Student: The site on this DUF6171 family protein from Bacillaceae is largely helical, with alanines, valines and leucines lying beside glutamates. How can an antibody cover the greasy patches while accommodating charges that prefer water?

The target sequence is MTCRTCQQKKSFTVEEAAALVADQLALEPVLAEEETVSARLAICSACPSLTADHTCAHCGCFVVFRASLPDKRCPYPDGDRWQRL

The starting antibody Fv is VH: QVQLQESGPGLVKPSETLSLTCTVSGGSTAFNDRSWIRQPPGKGLEWIGYISFIGRTKYNPSLKSRVTISVDTAKNQFSLNLNSVTAADTAVYYCARDGDDDDGGWLLIRSFGVWGQGTPVTVSS VL: DIVMTQSPLSLPVTPGEPASMSCRSSQSLATSDDINFFDWYLQKPGQSPQLLIYLNSKRASGVSDRFSGSGSGTNFTLKISRVEAEDVGVYYCMQHLRGPLTFGPGTKVDIK

Folding the sequences together gives this model.
Amino acid sequence: MTCRTCQQKKSFTVEEAAALVADQLALEPVLAEEETVSARLAICSACPSLTADHTCAHCGCFVVFRASLPDKRCPYPDGDRWQRL
Amino acid sequence: QVQLQESGPGLVKPSETLSLTCTVSGGSTAFNDRSWIRQPPGKGLEWIGYISFIGRTKYNPSLKSRVTISVDTAKNQFSLNLNSVTAADTAVYYCARDGDDDDGGWLLIRSFGVWGQGTPVTVSS
Amino acid sequence: DIVMTQSPLSLPVTPGEPASMSCRSSQSLATSDDINFFDWYLQKPGQSPQLLIYLNSKRASGVSDRFSGSGSGTNFTLKISRVEAEDVGVYYCMQHLRGPLTFGPGTKVDIK
């Protein structure tokens, strides 16, 4: 028997996450090119550090948000997985 | 499972505006690019354009001056308007969402994993 | 625009035997990590297209392991290890590296 009231759910719905990411991206003066974002997200989709909440385990950011920032690097400990782009 | 369903008039007169709506059920498109694709009778597939999760649009240059894609998040819908239609715009129109059909609406790879069943549109007087 | 071409345009097949078809792109679809922004779709008679293979080598949910994609850059191959009657339809390749997103003309697969 599992106690439902003993576990607090702290995840975002996809709608809440999208709104948060959109709000944060609206503050950015420059976004990465669409092709760059797509390439970065393809790498993240195969990454073992991608969480079920679609954040990177190493920085805690939604991967869509971080991938959209032109000056950001992948925070993977063994090396920037976006560096080869 | 997320499902997409196109709706709109099946017959449109030349020079008028084609308006279609894609209704999303059983899931979300909030983190997705939402696309329209068409297929003229007996021919291949032509990408019309998309609207991204942040509201950016991109259109096929062949249609760019005539096309508008928009989203209504409250109704979980996105729409296509194509102005000044001619017989050449007769086609089956599909809406599509990127990502795998089993990803819960989070995967942002522009592979069309979820399609509507398509709606035929004829442009004729 | 990236132009996609497919060969053959018509592919008669025999159930139980292997089949293959190819797609070429006018520009490389690969990133430096060998990620190819290239998909295969099947449109069965009277149906919407369905995703079969994405990023060249990954099978979409529910797709039989009889389907496999290979190749890279500008040359891609879809293989069916053992053809079944349900495999009849038109197979489209598509690139999503650069806008506008473009499809190939299709390979129509029919039983002989």

Tutor: By matching side chains to both shape and polarity. All structures and outcomes here are computed, and none has been checked by experiment. Binder residues carry HC for heavy chain or LC for light chain, and unprefixed residues are the target's. Numbering is sequential along each chain. Each trial modifies the best design so far, the incumbent.

Student: What happens in the first trial, with LC I35V and LC F37Y in CDR-L1?

Tutor: The pair comes out far behind in the prediction. Originally, LC I35 rests against target A42 and I43, and LC F37 covers S38, A39 and A42. Trimming one and adding a hydroxyl to the other may spoil a largely nonpolar fit, but the variant has no reliable placement to show why.

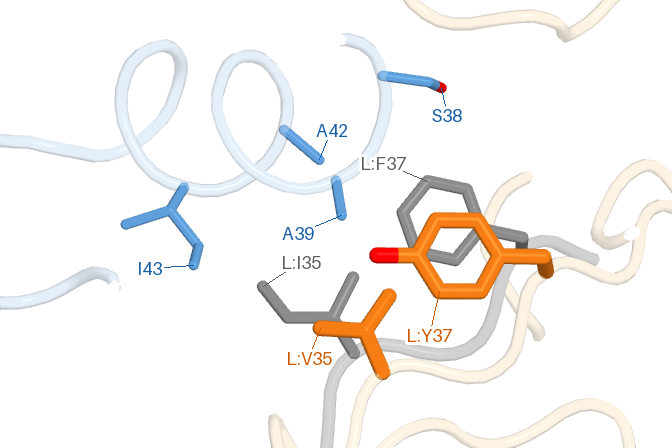
LC F37Y and LC I35V beside target S38, A39, A42 and I43, with old side chains gray, new ones orange and target residues blue. Here and below, any dashes link polar atoms that lie close in one sampled model; the description keeps to bonds found in a majority of the models.

Student: What about LC T31V with LC G99F?

Tutor: Together they are predicted to improve binding, and become the incumbent. LC 31 trades a hydroxyl for a methyl and moves from target L85 to A39. In CDR-L3, where glycine only grazes E35, phenylalanine lies against E34 and E35, plausibly covering their methylene groups. HC R56 gains a salt bridge to E34, although some contacts with R84 disappear. Neither replacement can claim the credit alone.

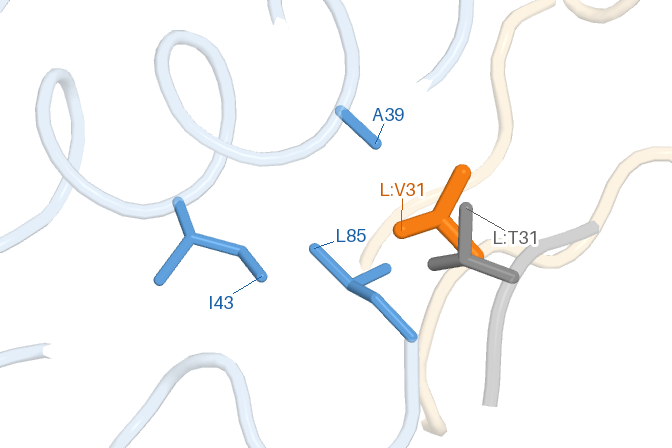
LC T31V with target A39, I43 and L85.

Student: And HC I54P with LC F99Y?

Tutor: They are predicted to impair binding. In CDR-H2, isoleucine sits against target A22 and L25, which proline hardly reaches. The tyrosine keeps E35 but loses E34. These losses may outweigh the gains, which include a hydrogen bond from HC S52 to E34.

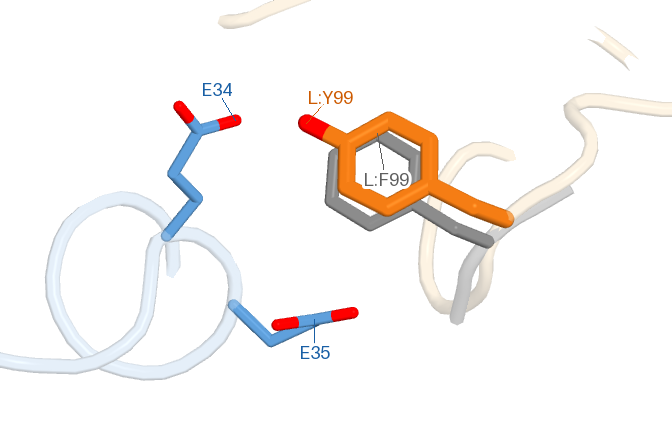
LC F99Y beside target E34 and E35.

Student: How do HC W106F and HC R110G fare in CDR-H3?

Tutor: They come out behind in the prediction. Tryptophan spans target T13, V14, A17, H54 and F62, whereas phenylalanine merely brushes S45. Glycine gives up the arginine's salt bridge to E34 and its hydrogen bonds to S38 and the E34 backbone. Vacating both areas at once probably costs too much.

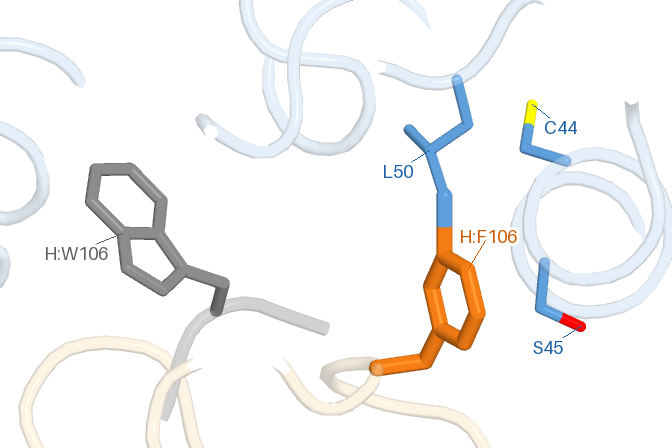
HC W106F near target C44, S45 and L50, with the old binder laid onto the new pose.

Student: Suppose HC W106F comes with LC F37W instead?

Tutor: That also falls behind in the prediction. HC F106 retains only target H54. LC W37 covers the same S38, A39 and A42 as phenylalanine, so its bulk reaches nothing new, and LC V31 loses A39. Either replacement could be responsible.

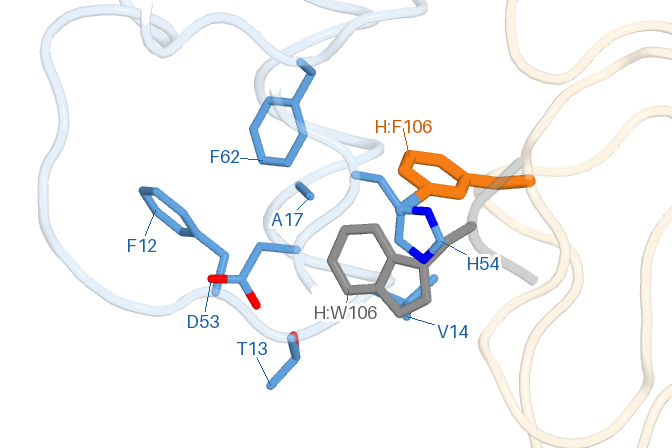
HC W106F among target T13, V14, A17, H54 and F62.

Student: What do HC L108W and LC I35A do?

Tutor: The prediction is impaired binding. The CDR-H3 tryptophan keeps leucine's contact with target L41 and adds V64, but alanine no longer reaches A42 and I43. Extra hydrophobic coverage in one place may fail to repay its loss in another.

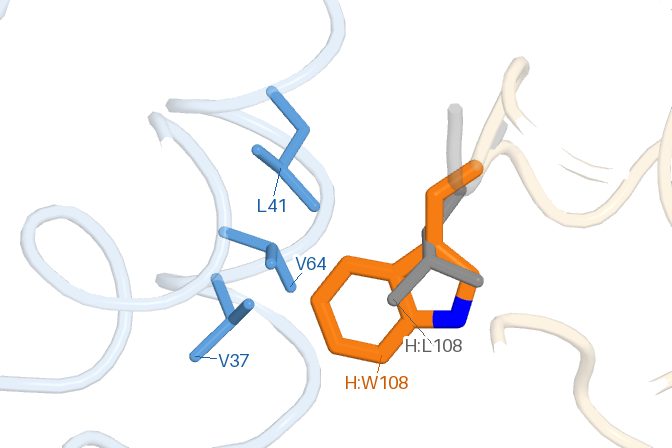
HC L108W with target V37, L41 and V64.

Student: How about HC F53L with HC I109S?

Tutor: This pair comes out behind in the prediction. The CDR-H2 phenylalanine nestles against target V21 and V64, while leucine only skims A22 and V64. Serine removes just a faint touch on S45. I suspect the lost ring, whose broad face suits those valines, though the trial does not isolate it.

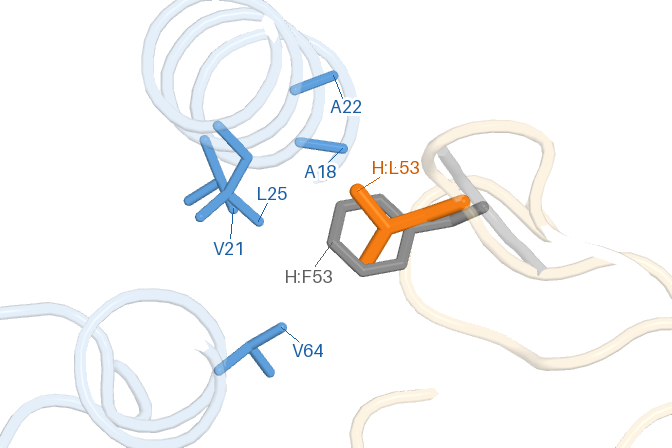
HC F53L facing target A18, V21, A22, L25 and V64.

Student: And HC G105L with LC F99N?

Tutor: Predicted binding is about the same, so the incumbent stays. Leucine turns glycine's glancing contact with target V14 into packing against V14 and H54. Asparagine surrenders most of the ring's contact with E34 and E35. A gain in CDR-H3 may offset a loss in CDR-L3.

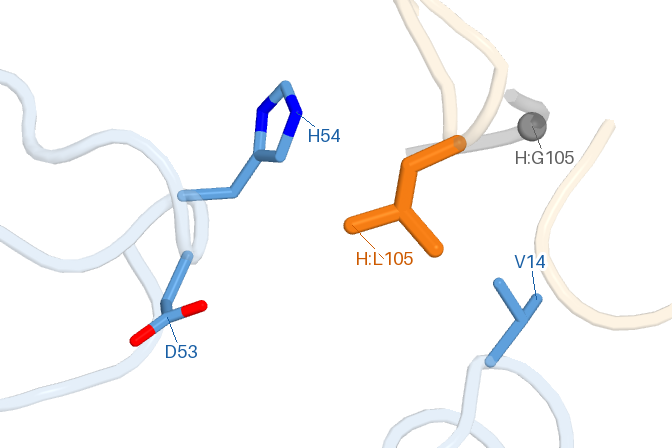
HC G105L near target V14, D53 and H54.

Student: What follows from HC R56N and HC L107S?

Tutor: They come out about level in the prediction. Asparagine loses the arginine's salt bridge to target E34 and hydrogen bond to the A32 backbone, and serine drops leucine's contact with S45. New packing may compensate, as HC L108 takes up S45 and HC I109 reaches A42.

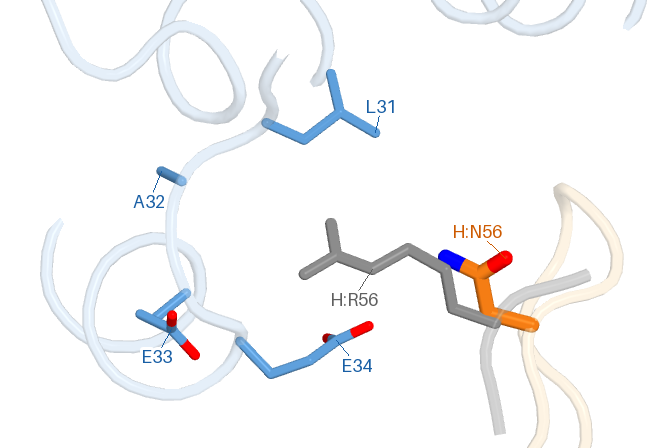
HC R56N beside target L31, A32, E33 and E34.

Student: What of HC F31Y together with LC F37Y?

Tutor: They are predicted to impair binding greatly. In CDR-H1, HC F31 covers target V14, A17, A18, V21 and V64, but the tyrosine meets only A18 and A19. LC Y37 keeps just A42, and HC S28 loses its hydrogen bond to E15. Burying an unpartnered hydroxyl is costly, though this trial cannot say whether either ring pays that price.

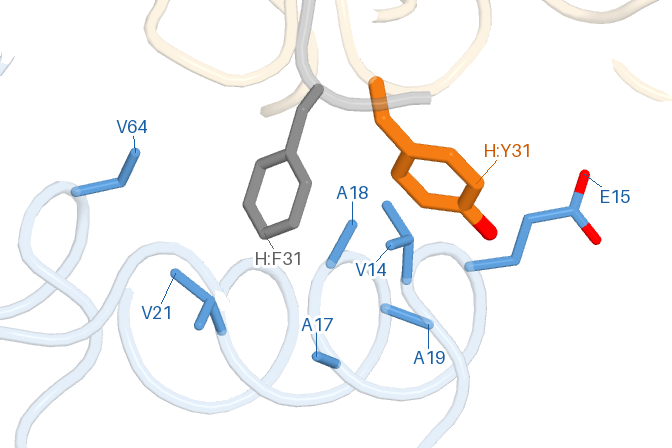
HC F31Y with target V14, A17, A18, A19, V21 and V64.

Student: Where do HC L107F and LC V31A land?

Tutor: Roughly even with the incumbent in the prediction. HC 107 exchanges packing against target S45 for a faint touch on V64, and LC 31 loosens its contact with A39. Both original contacts seem dispensable here.

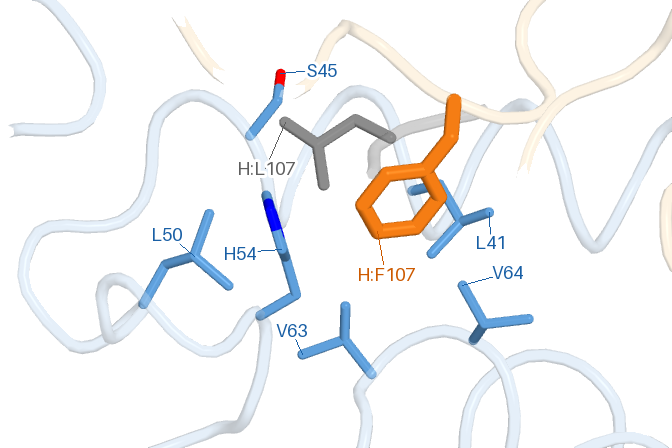
HC L107F near target L41, S45, H54 and V64.

Student: And HC R110H with LC F37Y?

Tutor: That design comes out far behind in the prediction. It alters the arginine bonded to target E34 and S38, along with the ring over S38, A39 and A42. Its placement is too uncertain to read new contacts. LC F37Y has now accompanied large setbacks with three different partners, making it the likely culprit.

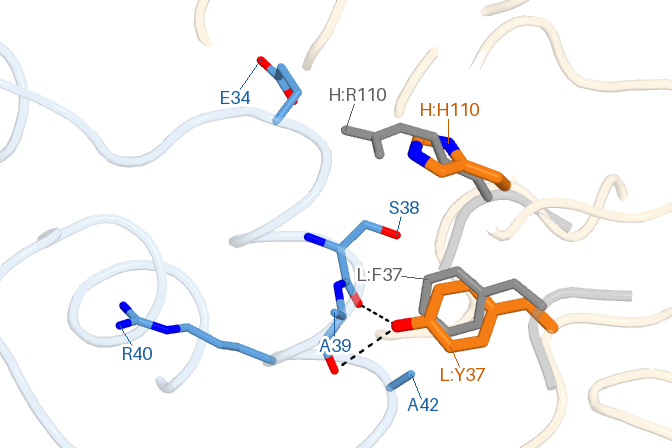
LC F37Y and HC R110H with target E34, S38, A39 and A42.

Student: What happens with HC F53G and LC S32Y?

Tutor: Binding is predicted to be severely impaired. Glycine removes the ring from target V21 and V64, while tyrosine adds bulk where serine scarcely meets R84. No dependable complex emerges, so blaming the lost hydrophobic packing remains an inference.

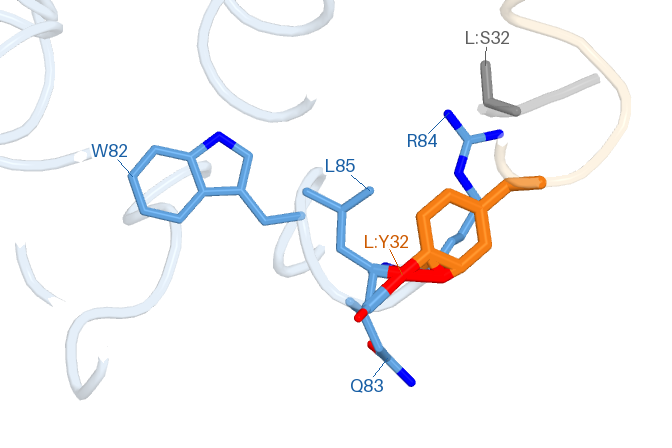
LC S32Y beside target W82, Q83, R84 and L85.

Student: How do LC V31I and LC F99R compare?

Tutor: They leave predicted binding essentially unchanged. Isoleucine meets target A39 just as valine does. Arginine swaps the ring's packing against E34 and E35 for a salt bridge to E34, suggesting that this acidic patch accepts either surface coverage or an opposite charge.

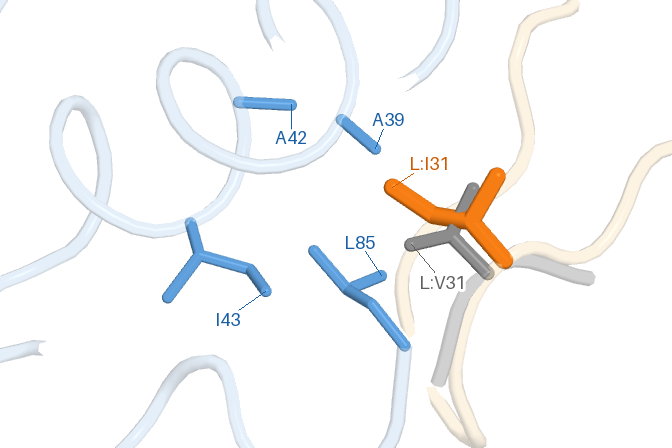
LC V31I with target A39, A42, I43 and L85.

Student: What about HC A30G with HC W106E?

Tutor: The prediction is close to a tie. Glycine loses alanine's packing against target E15, and glutamate abandons the tryptophan's broad patch, only brushing S45 and H54. Meanwhile HC F53 gains A18 and A22, and the LC F99 backbone hydrogen-bonds to E35. These gains may compensate, but the contacts do not fully explain the tolerance. The tryptophan appears less essential than its footprint suggests.

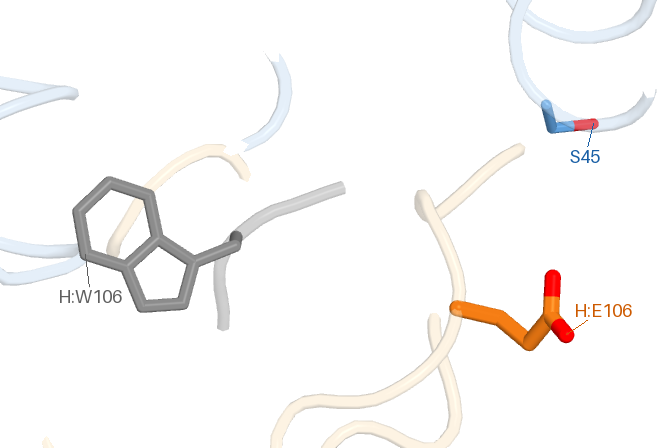
HC W106E near target S45, with the old binder laid onto the new pose.

Student: And HC F31Y paired with HC R110F?

Tutor: They come out ahead in the prediction, and both enter the incumbent. This time HC Y31 keeps target V14, A18, V21 and V64, losing only A17. HC F110 lies against E34 in place of the arginine's polar bonds, while HC F53 gains A22 and HC I109 gains A42. Because charged groups are costly to strip of water, nonpolar packing may repay the lost salt bridge. The credit belongs to the pair.

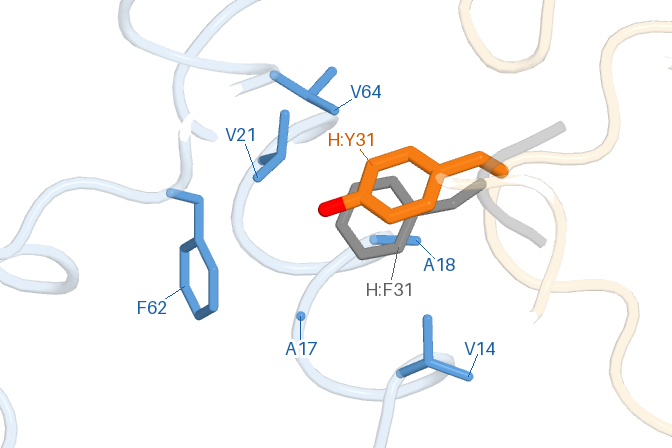
HC F31Y among target V14, A17, A18, V21, F62 and V64.

Student: What do HC T29I and LC F37L do?

Tutor: They are predicted to improve binding, and both are kept. HC 29, in CDR-H1, makes no lasting target contact before or after, so contacts cannot explain any contribution from it. LC L37 keeps target A39 but releases S38 and A42. LC L55 now reaches A42, and LC V31 reaches I43. A smaller nonpolar side chain may let its neighbors settle against the helix.

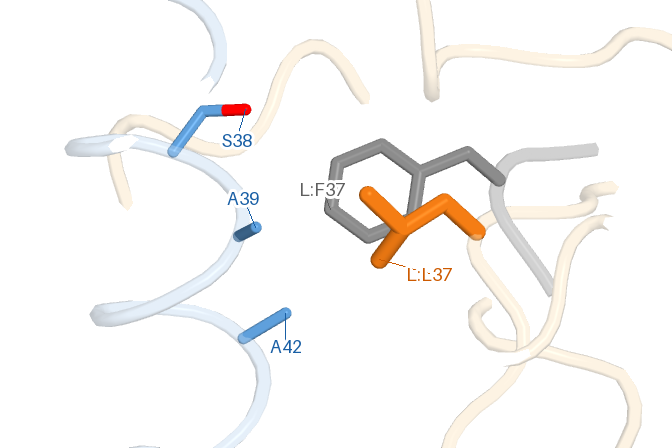
LC F37L beside target S38, A39 and A42.

Student: Which design is best overall?

Tutor: This incumbent, carrying HC T29I, HC F31Y, HC R110F, LC T31V, LC F37L and LC G99F. It comes out far ahead of the start in the prediction, with a confidently modelled interface.

Its sequence is VH: QVQLQESGPGLVKPSETLSLTCTVSGGSIAYNDRSWIRQPPGKGLEWIGYISFIGRTKYNPSLKSRVTISVDTAKNQFSLNLNSVTAADTAVYYCARDGDDDDGGWLLIFSFGVWGQGTPVTVSS VL: DIVMTQSPLSLPVTPGEPASMSCRSSQSLAVSDDINLFDWYLQKPGQSPQLLIYLNSKRASGVSDRFSGSGSGTNFTLKISRVEAEDVGVYYCMQHLRFPLTFGPGTKVDIK

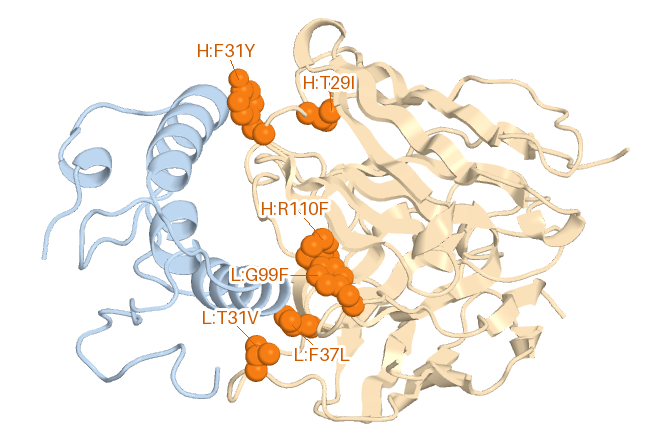
The whole final complex, with the target pale blue, the binder pale orange and side chains that differ from the start as orange spheres.

Student: So what does this target want from a binder?

Tutor: The predictions favor broad nonpolar coverage, though paired replacements make each position's role an inference. Aromatic rings at HC 31, HC 53 and HC 106 cover the target patch around V14, A18, V21 and V64. Aliphatic side chains at HC 108, HC 109, LC 31, LC 35 and LC 37 fit the helix from A39 to I43, with HC F110 against S38 and LC F99 over E34 and E35.

They also favor retaining partners for the charges: HC Y50, HC R56 and HC K58 around target E34, and LC D33 opposite R84. There is some latitude at HC 56, HC 106, HC 107, LC 31 and LC 99. The predictions argue against shrinking HC F53 or LC I35, and against enlarging LC 37, above all to tyrosine.